Q: What is the target?

A: It is ArsD, an arsenical resistance operon repressor from Bacillales. The site combines loops with a helical surface.

Q: Here is the target sequence: MAKIRIYDPALCCPTGVCGPSVDPELTRIATALFMLEKKGADVARYNLGSEPQAFIDEKNVNQLLNDKGTEALPVVVVNDKVELTGKYPTNEQLAKWTGISVQELTKEPKKMKGIELL

And here is the starting binder, a nanobody: QVQLQESGGGLVQPGGSLRLSCAASGFTSHEILMSWVRQAPGEGREWVSSIIYEDGYRYYADSVKGRFTIARDNVKNTLYLLMDSLKSDDTAVYYCARFGRDPYGRLYLYWGQGTQVTVSS

The two are predicted to dock like this:
């Protein structure tokens, strides 16, 4: 199973479900990563707004921010190599890296990271 | 040469209020964001709140939502944390942090010296 790290821009709502509107892409990635964590995959997600130290500690991400600014975000690092900039991975890419099926990544849990889906 | 200087900490009773200040000096460019981070005795650092320079967007840890307010004065180059309804769990050293470019143009996280907040009866 690959080691996956996602470096988010400064998001108001990383799950996409905060208030009257829903961001489907943020909801999709949050769901997929939550399911990957439940399956024991080595995944983590960092928010620039709350965790800026992580963006310095990962030299490849720090270099991208120095070169391109925050427009480089999100950055996806797989096994310590930058695989994507400016976009989130698809569920197909996540399945390829982890060996966990796309079907498992689209399930909606009753709870996700302290937020209840209704 | 660059400096972040916190002030406004002290001893306060539960339910009390404090205003922390962080004066930034010597920086030649604006930051990407500034944050408050706290560290209780024997604990790791806990992120409290951030404000983004570009749009003024404000973020809060769940533990402080509704009680704390982050604010920035761009004229005075000063970051504030208004803390209301303080609890014993809020006892910590509070650090100001600035994520932005150093004088050589590299992104760096600058830290202040910290100011002690003690919530005790």

Where do they meet?

A: The target's loops supply A10 to C12 and L48 to S50, and its helices include P52, Q53, I56, L65, N66 and T70. All three binder CDRs and framework W47 take part. Numbering is sequential along each chain, not an antibody scheme. Every structure and binding outcome here is computed rather than measured.

Q: What is the expected outcome of I to M at position 52 of the binder?

A: Binding is likely comparable to the start, which stays the incumbent, the best design so far. In CDR2, methionine rests against target A10 as isoleucine does. Binder F99 also picks up target L65, without evident benefit.

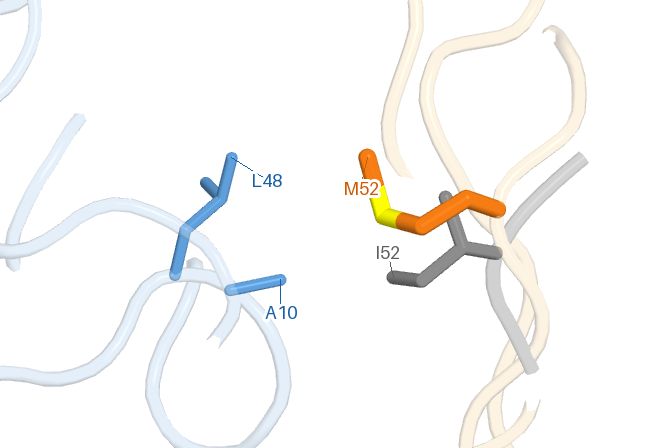
I to M at position 52 near target A10 and L48, with the old side chain gray, the new one orange and target residues blue. Throughout, dashed lines are the polar contacts of just the one model drawn; a bond that most other predictions lack is treated as absent in the text.

Q: What verdict would you give L to V at position 109?

A: Strongly unfavourable; predicted binding falls far below the incumbent's. This CDR3 leucine lies against target P52 and Q53. Valine may be too short to reach them, though the mutant has no reliable pose to check.

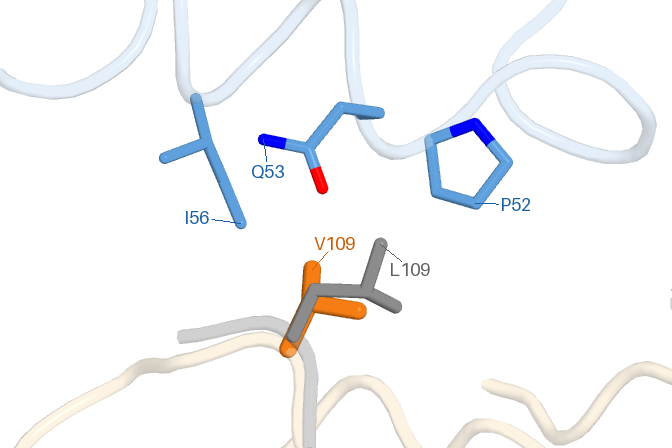
L to V at position 109, laid onto the earlier design's pose, with target P52, Q53 and I56.

Q: Is L to V at position 33 good or bad news?

A: Bad news, with weaker binding predicted. L33 in CDR1 meets target L48, leucine against leucine. Shortening it plausibly loosens that hydrophobic contact, but the mutant's placement is uncertain.

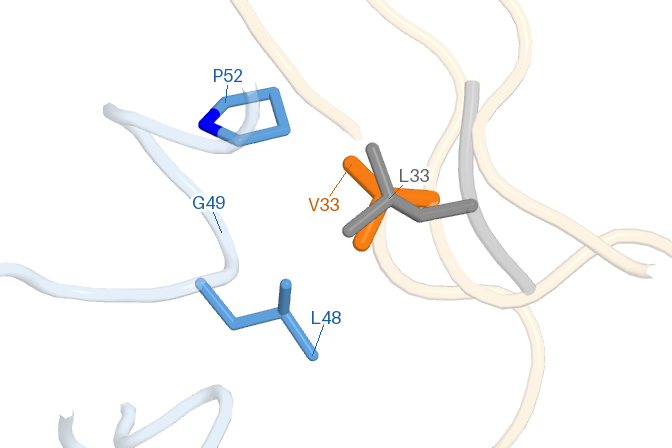
L to V at position 33, with target L48, G49 and P52.

Q: Does L to H at position 107, with L to I at position 109, improve binding, or is it a liability?

A: It is predicted to be a severe liability. Binder L107 sits against target L65 and N66, its backbone hydrogen bonding to N66, while L109 covers target P52 and Q53. No dependable pose emerges, and this mutant cannot apportion the blame.

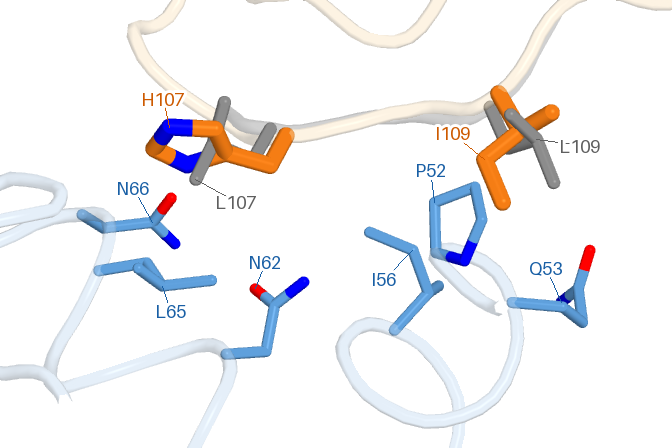
L to H at position 107 and L to I at position 109, with target P52, Q53, I56, N62, L65 and N66.

Q: What is expected from I to L at position 52 plus L to S at position 107?

A: Binding is likely much impaired, and the new contacts cannot be trusted. Leucine keeps a hydrophobic group for target A10, whereas serine removes most of the side chain facing target L65. That makes serine the likelier cause, although neither mutation is isolated.

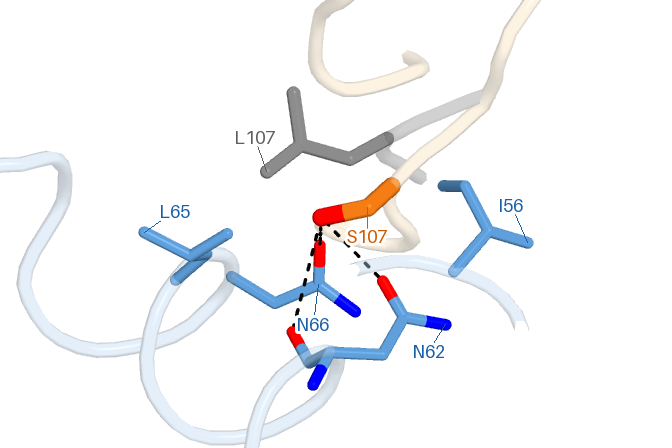
L to S at position 107, with target I56, N62, L65 and N66.

Q: What is the verdict on L to W at position 33 with F to V at position 99?

A: Very unfavourable; modelled binding drops sharply. Both original residues touch target L48, and F99 in CDR3 also reaches target P52 and I56. Enlarging one while shrinking the other may spoil their shared fit, but there is no credible pose to confirm it.

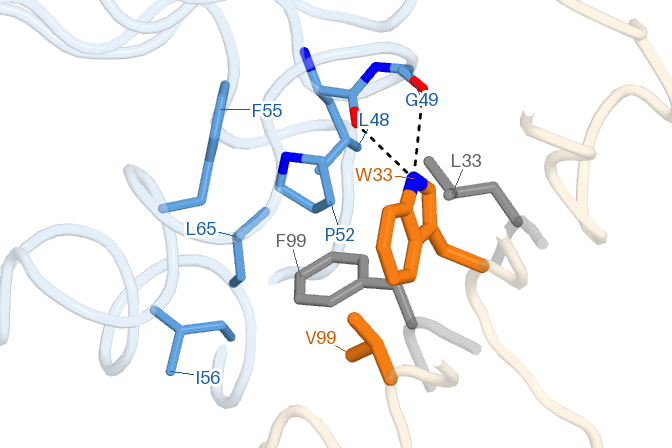
L to W at position 33 and F to V at position 99, with target L48, G49, P52, F55, I56 and L65.

Q: What is the news for L to H at position 107 alone?

A: Very bad: predicted binding is far weaker, with no settled pose. Histidine therefore does damage without any change at 109. Its polar ring probably suits target L65 less well than leucine does. The starting design remains the incumbent.

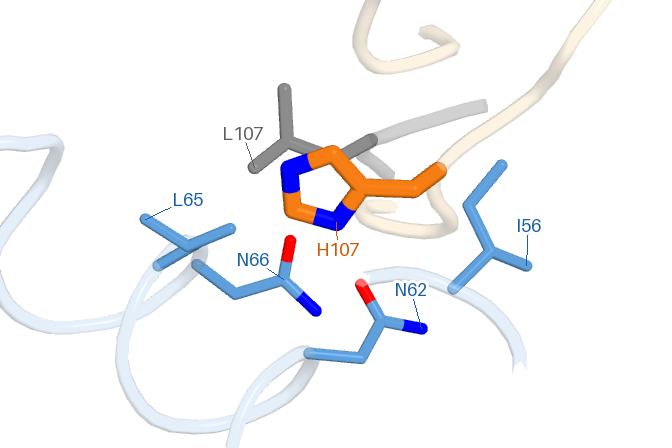
L to H at position 107, with target I56, N62, L65 and N66.

Q: Is Y to W at position 57, with L to F at position 109, an improvement or a liability?

A: A liability, by prediction. Y57 in CDR2 leans on target C12, and L109 on target P52 and Q53. Either larger replacement might crowd its partners, but the mutant cannot be placed reliably enough to tell.

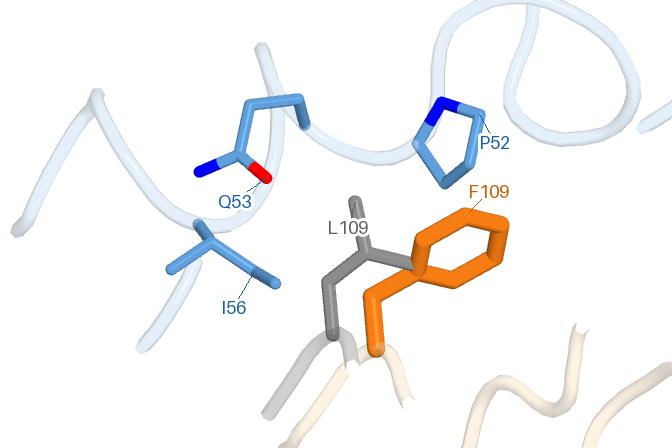
L to F at position 109, with target P52, Q53 and I56.

Q: How should I to M at position 52 plus Y to S at position 57 compare with the incumbent?

A: Binding is likely much improved, and this mutant becomes the incumbent. M52 keeps target A10, while S57 gives up target C12 and finds no stable partner. Binder F99 gains target L65, and the G105 backbone bonds to target N66. Two hydrogen bonds disappear, from binder Y59 to target A10 and from binder L107 to target N66.

Since methionine alone is neutral, the gain seems to need serine, perhaps in combination with it. Removing the bulky ring may let the binder seat better, though the local contacts do not explain so large a gain.

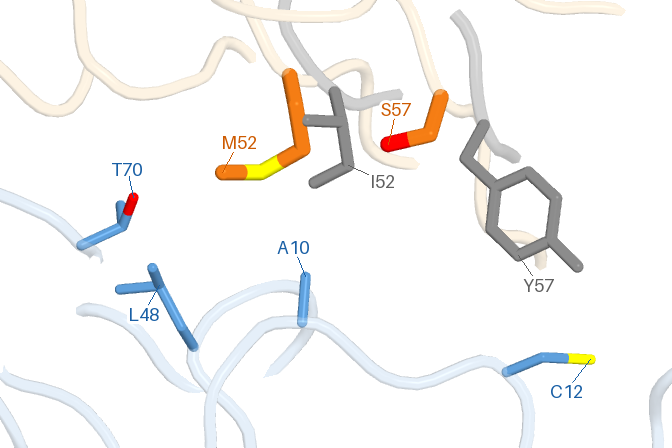
I to M at position 52 and Y to S at position 57, with target A10, C12, L48 and T70.

Q: How would you judge R to S at position 101 with L to Y at position 109?

A: Unfavourable; expected binding goes down from the new incumbent. Binder R101 hydrogen bonds to both the backbone and side chain of target N66, and serine keeps only the latter. Y109 still covers target P52 and Q53. The lost bond could be responsible, but so could tyrosine's bulk.

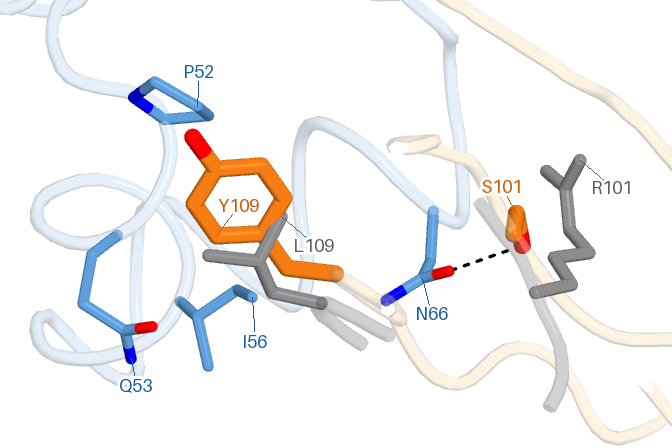
R to S at position 101 and L to Y at position 109, with target P52, Q53, I56 and N66.

Q: Is M to A at position 52, with Y to L at position 59, good or bad news?

A: Bad news for predicted binding. Alanine only grazes target A10, where methionine makes firm contact. L59 still spans target A10, L11 and C12, but without a broad ring. Thinner coverage of this loop, from either mutation, is a plausible cause.

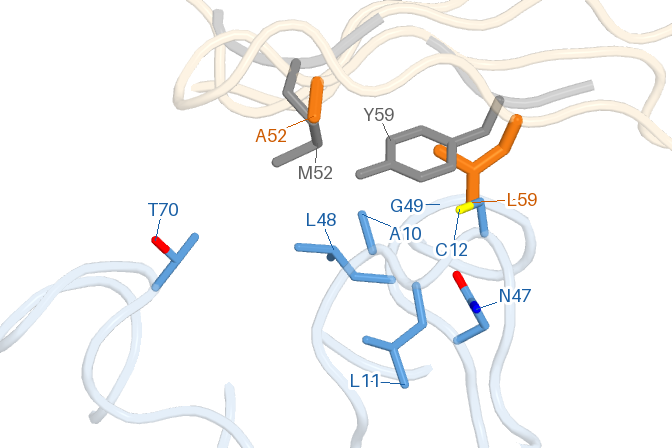
M to A at position 52 and Y to L at position 59, with target A10, L11, C12, N47, L48, G49 and T70.

Q: Does R to F at position 106, with L to I at position 109, help or hinder?

A: It is predicted to hinder binding. Binder residue 106 hardly meets target N66 in either form. I109 retains target P52 and Q53 and adds I56, so the contacts leave the decline unexplained.

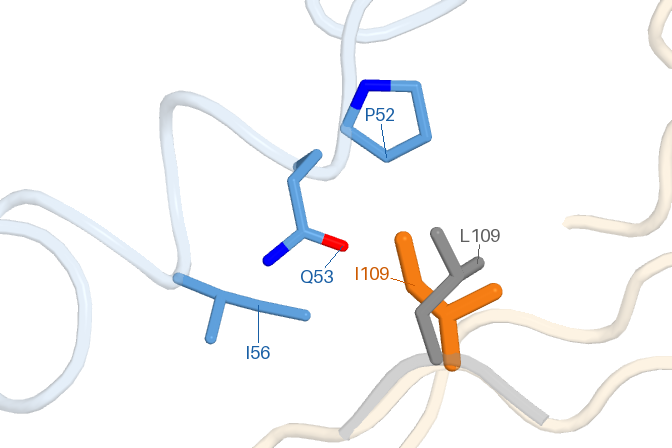
L to I at position 109, with target P52, Q53 and I56.

Q: What outcome is expected for S to N at position 35 plus Y to F at position 59?

A: Binding is likely comparable, so the incumbent stays. Binder residue 35 remains at the fringe, near target G49. F59 preserves the contacts with target A10, L11 and C12, suggesting that the ring can serve without its hydroxyl.

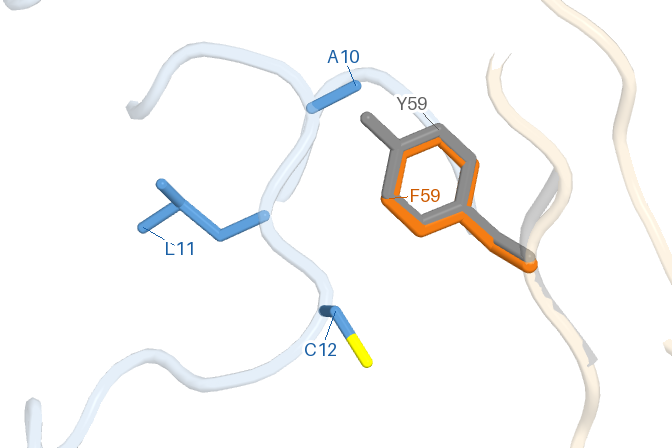
Y to F at position 59, with target A10, L11 and C12.

Q: What verdict does F to Y at position 99 get?

A: Neutral; computed binding is flat, and the mutation is not kept. Both rings contact target L48, P52, F55, I56 and L65. Tyrosine adds a hydrogen bond to target N62, while binder G105 loses its bond to target N66, so the changes may cancel.

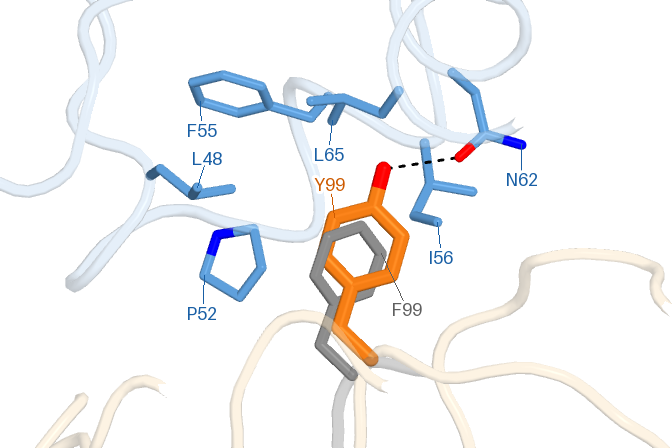
F to Y at position 99, with target L48, P52, F55, I56, N62 and L65.

Q: What news does I to F at position 32 bring?

A: Bad news, as binding is expected to weaken. In the incumbent, this CDR1 isoleucine only brushes target L48 and T70. Phenylalanine presses against target L65, G69 and T70, but binder F99 loses target L65, and binder R101 and G105 each lose a hydrogen bond to target N66. The ring may make its contacts at CDR3's expense.

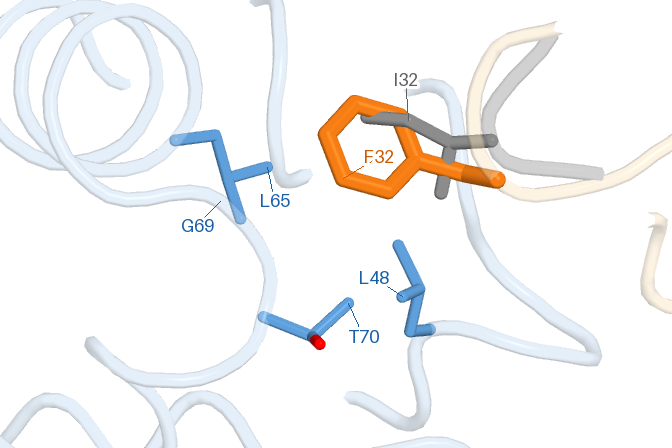
I to F at position 32, with target L48, L65, G69 and T70.

Q: Does F to L at position 99 improve binding, or is it a liability?

A: It improves predicted binding, and this mutant becomes the incumbent. Where phenylalanine touches target L48, P52, F55, I56 and L65, leucine keeps only I56. Those contacts alone do not explain the gain. Perhaps a smaller hydrophobic side chain lets neighbouring residues settle more comfortably.

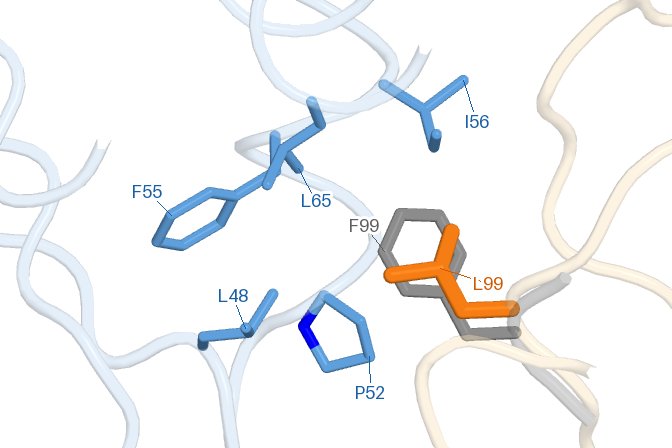
F to L at position 99, with target L48, P52, F55, I56 and L65.

Q: Which design is best overall?

A: The one carrying I to M at position 52, Y to S at position 57 and F to L at position 99. It is predicted to bind far better than the start, with a confidently modelled interface. Its sequence is: QVQLQESGGGLVQPGGSLRLSCAASGFTSHEILMSWVRQAPGEGREWVSSIMYEDGSRYYADSVKGRFTIARDNVKNTLYLLMDSLKSDDTAVYYCARLGRDPYGRLYLYWGQGTQVTVSS

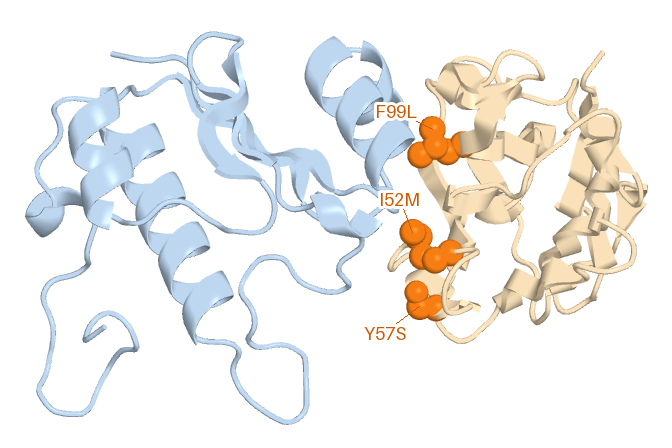
The whole final complex, with the target pale blue, the binder pale orange and side chains that differ from the start as orange spheres.

Q: What does this target want from a binder?

A: The predictions favour medium-sized hydrophobic side chains: binder L33 on target L48, L99 on I56, L107 on I56 and L65, and L109 on P52 and Q53. At the target's A10 to C12 loop, they favour methionine or isoleucine at binder position 52 and an aromatic ring at 59, with serine preferred to tyrosine at 57 alongside M52.

Hydrogen bonds complete the modelled interface. Binder W47 and S50 hold the backbone of target G49, though neither is varied, while binder R101 and the G105 backbone engage target N66.

The predictions argue against valine at binder positions 33 or 109, histidine at 107 and phenylalanine at 32. Every other replacement of L107 or L109 also fares worse, though always beside a second mutation. They favour keeping those leucines and avoiding bulk added merely for extra contacts.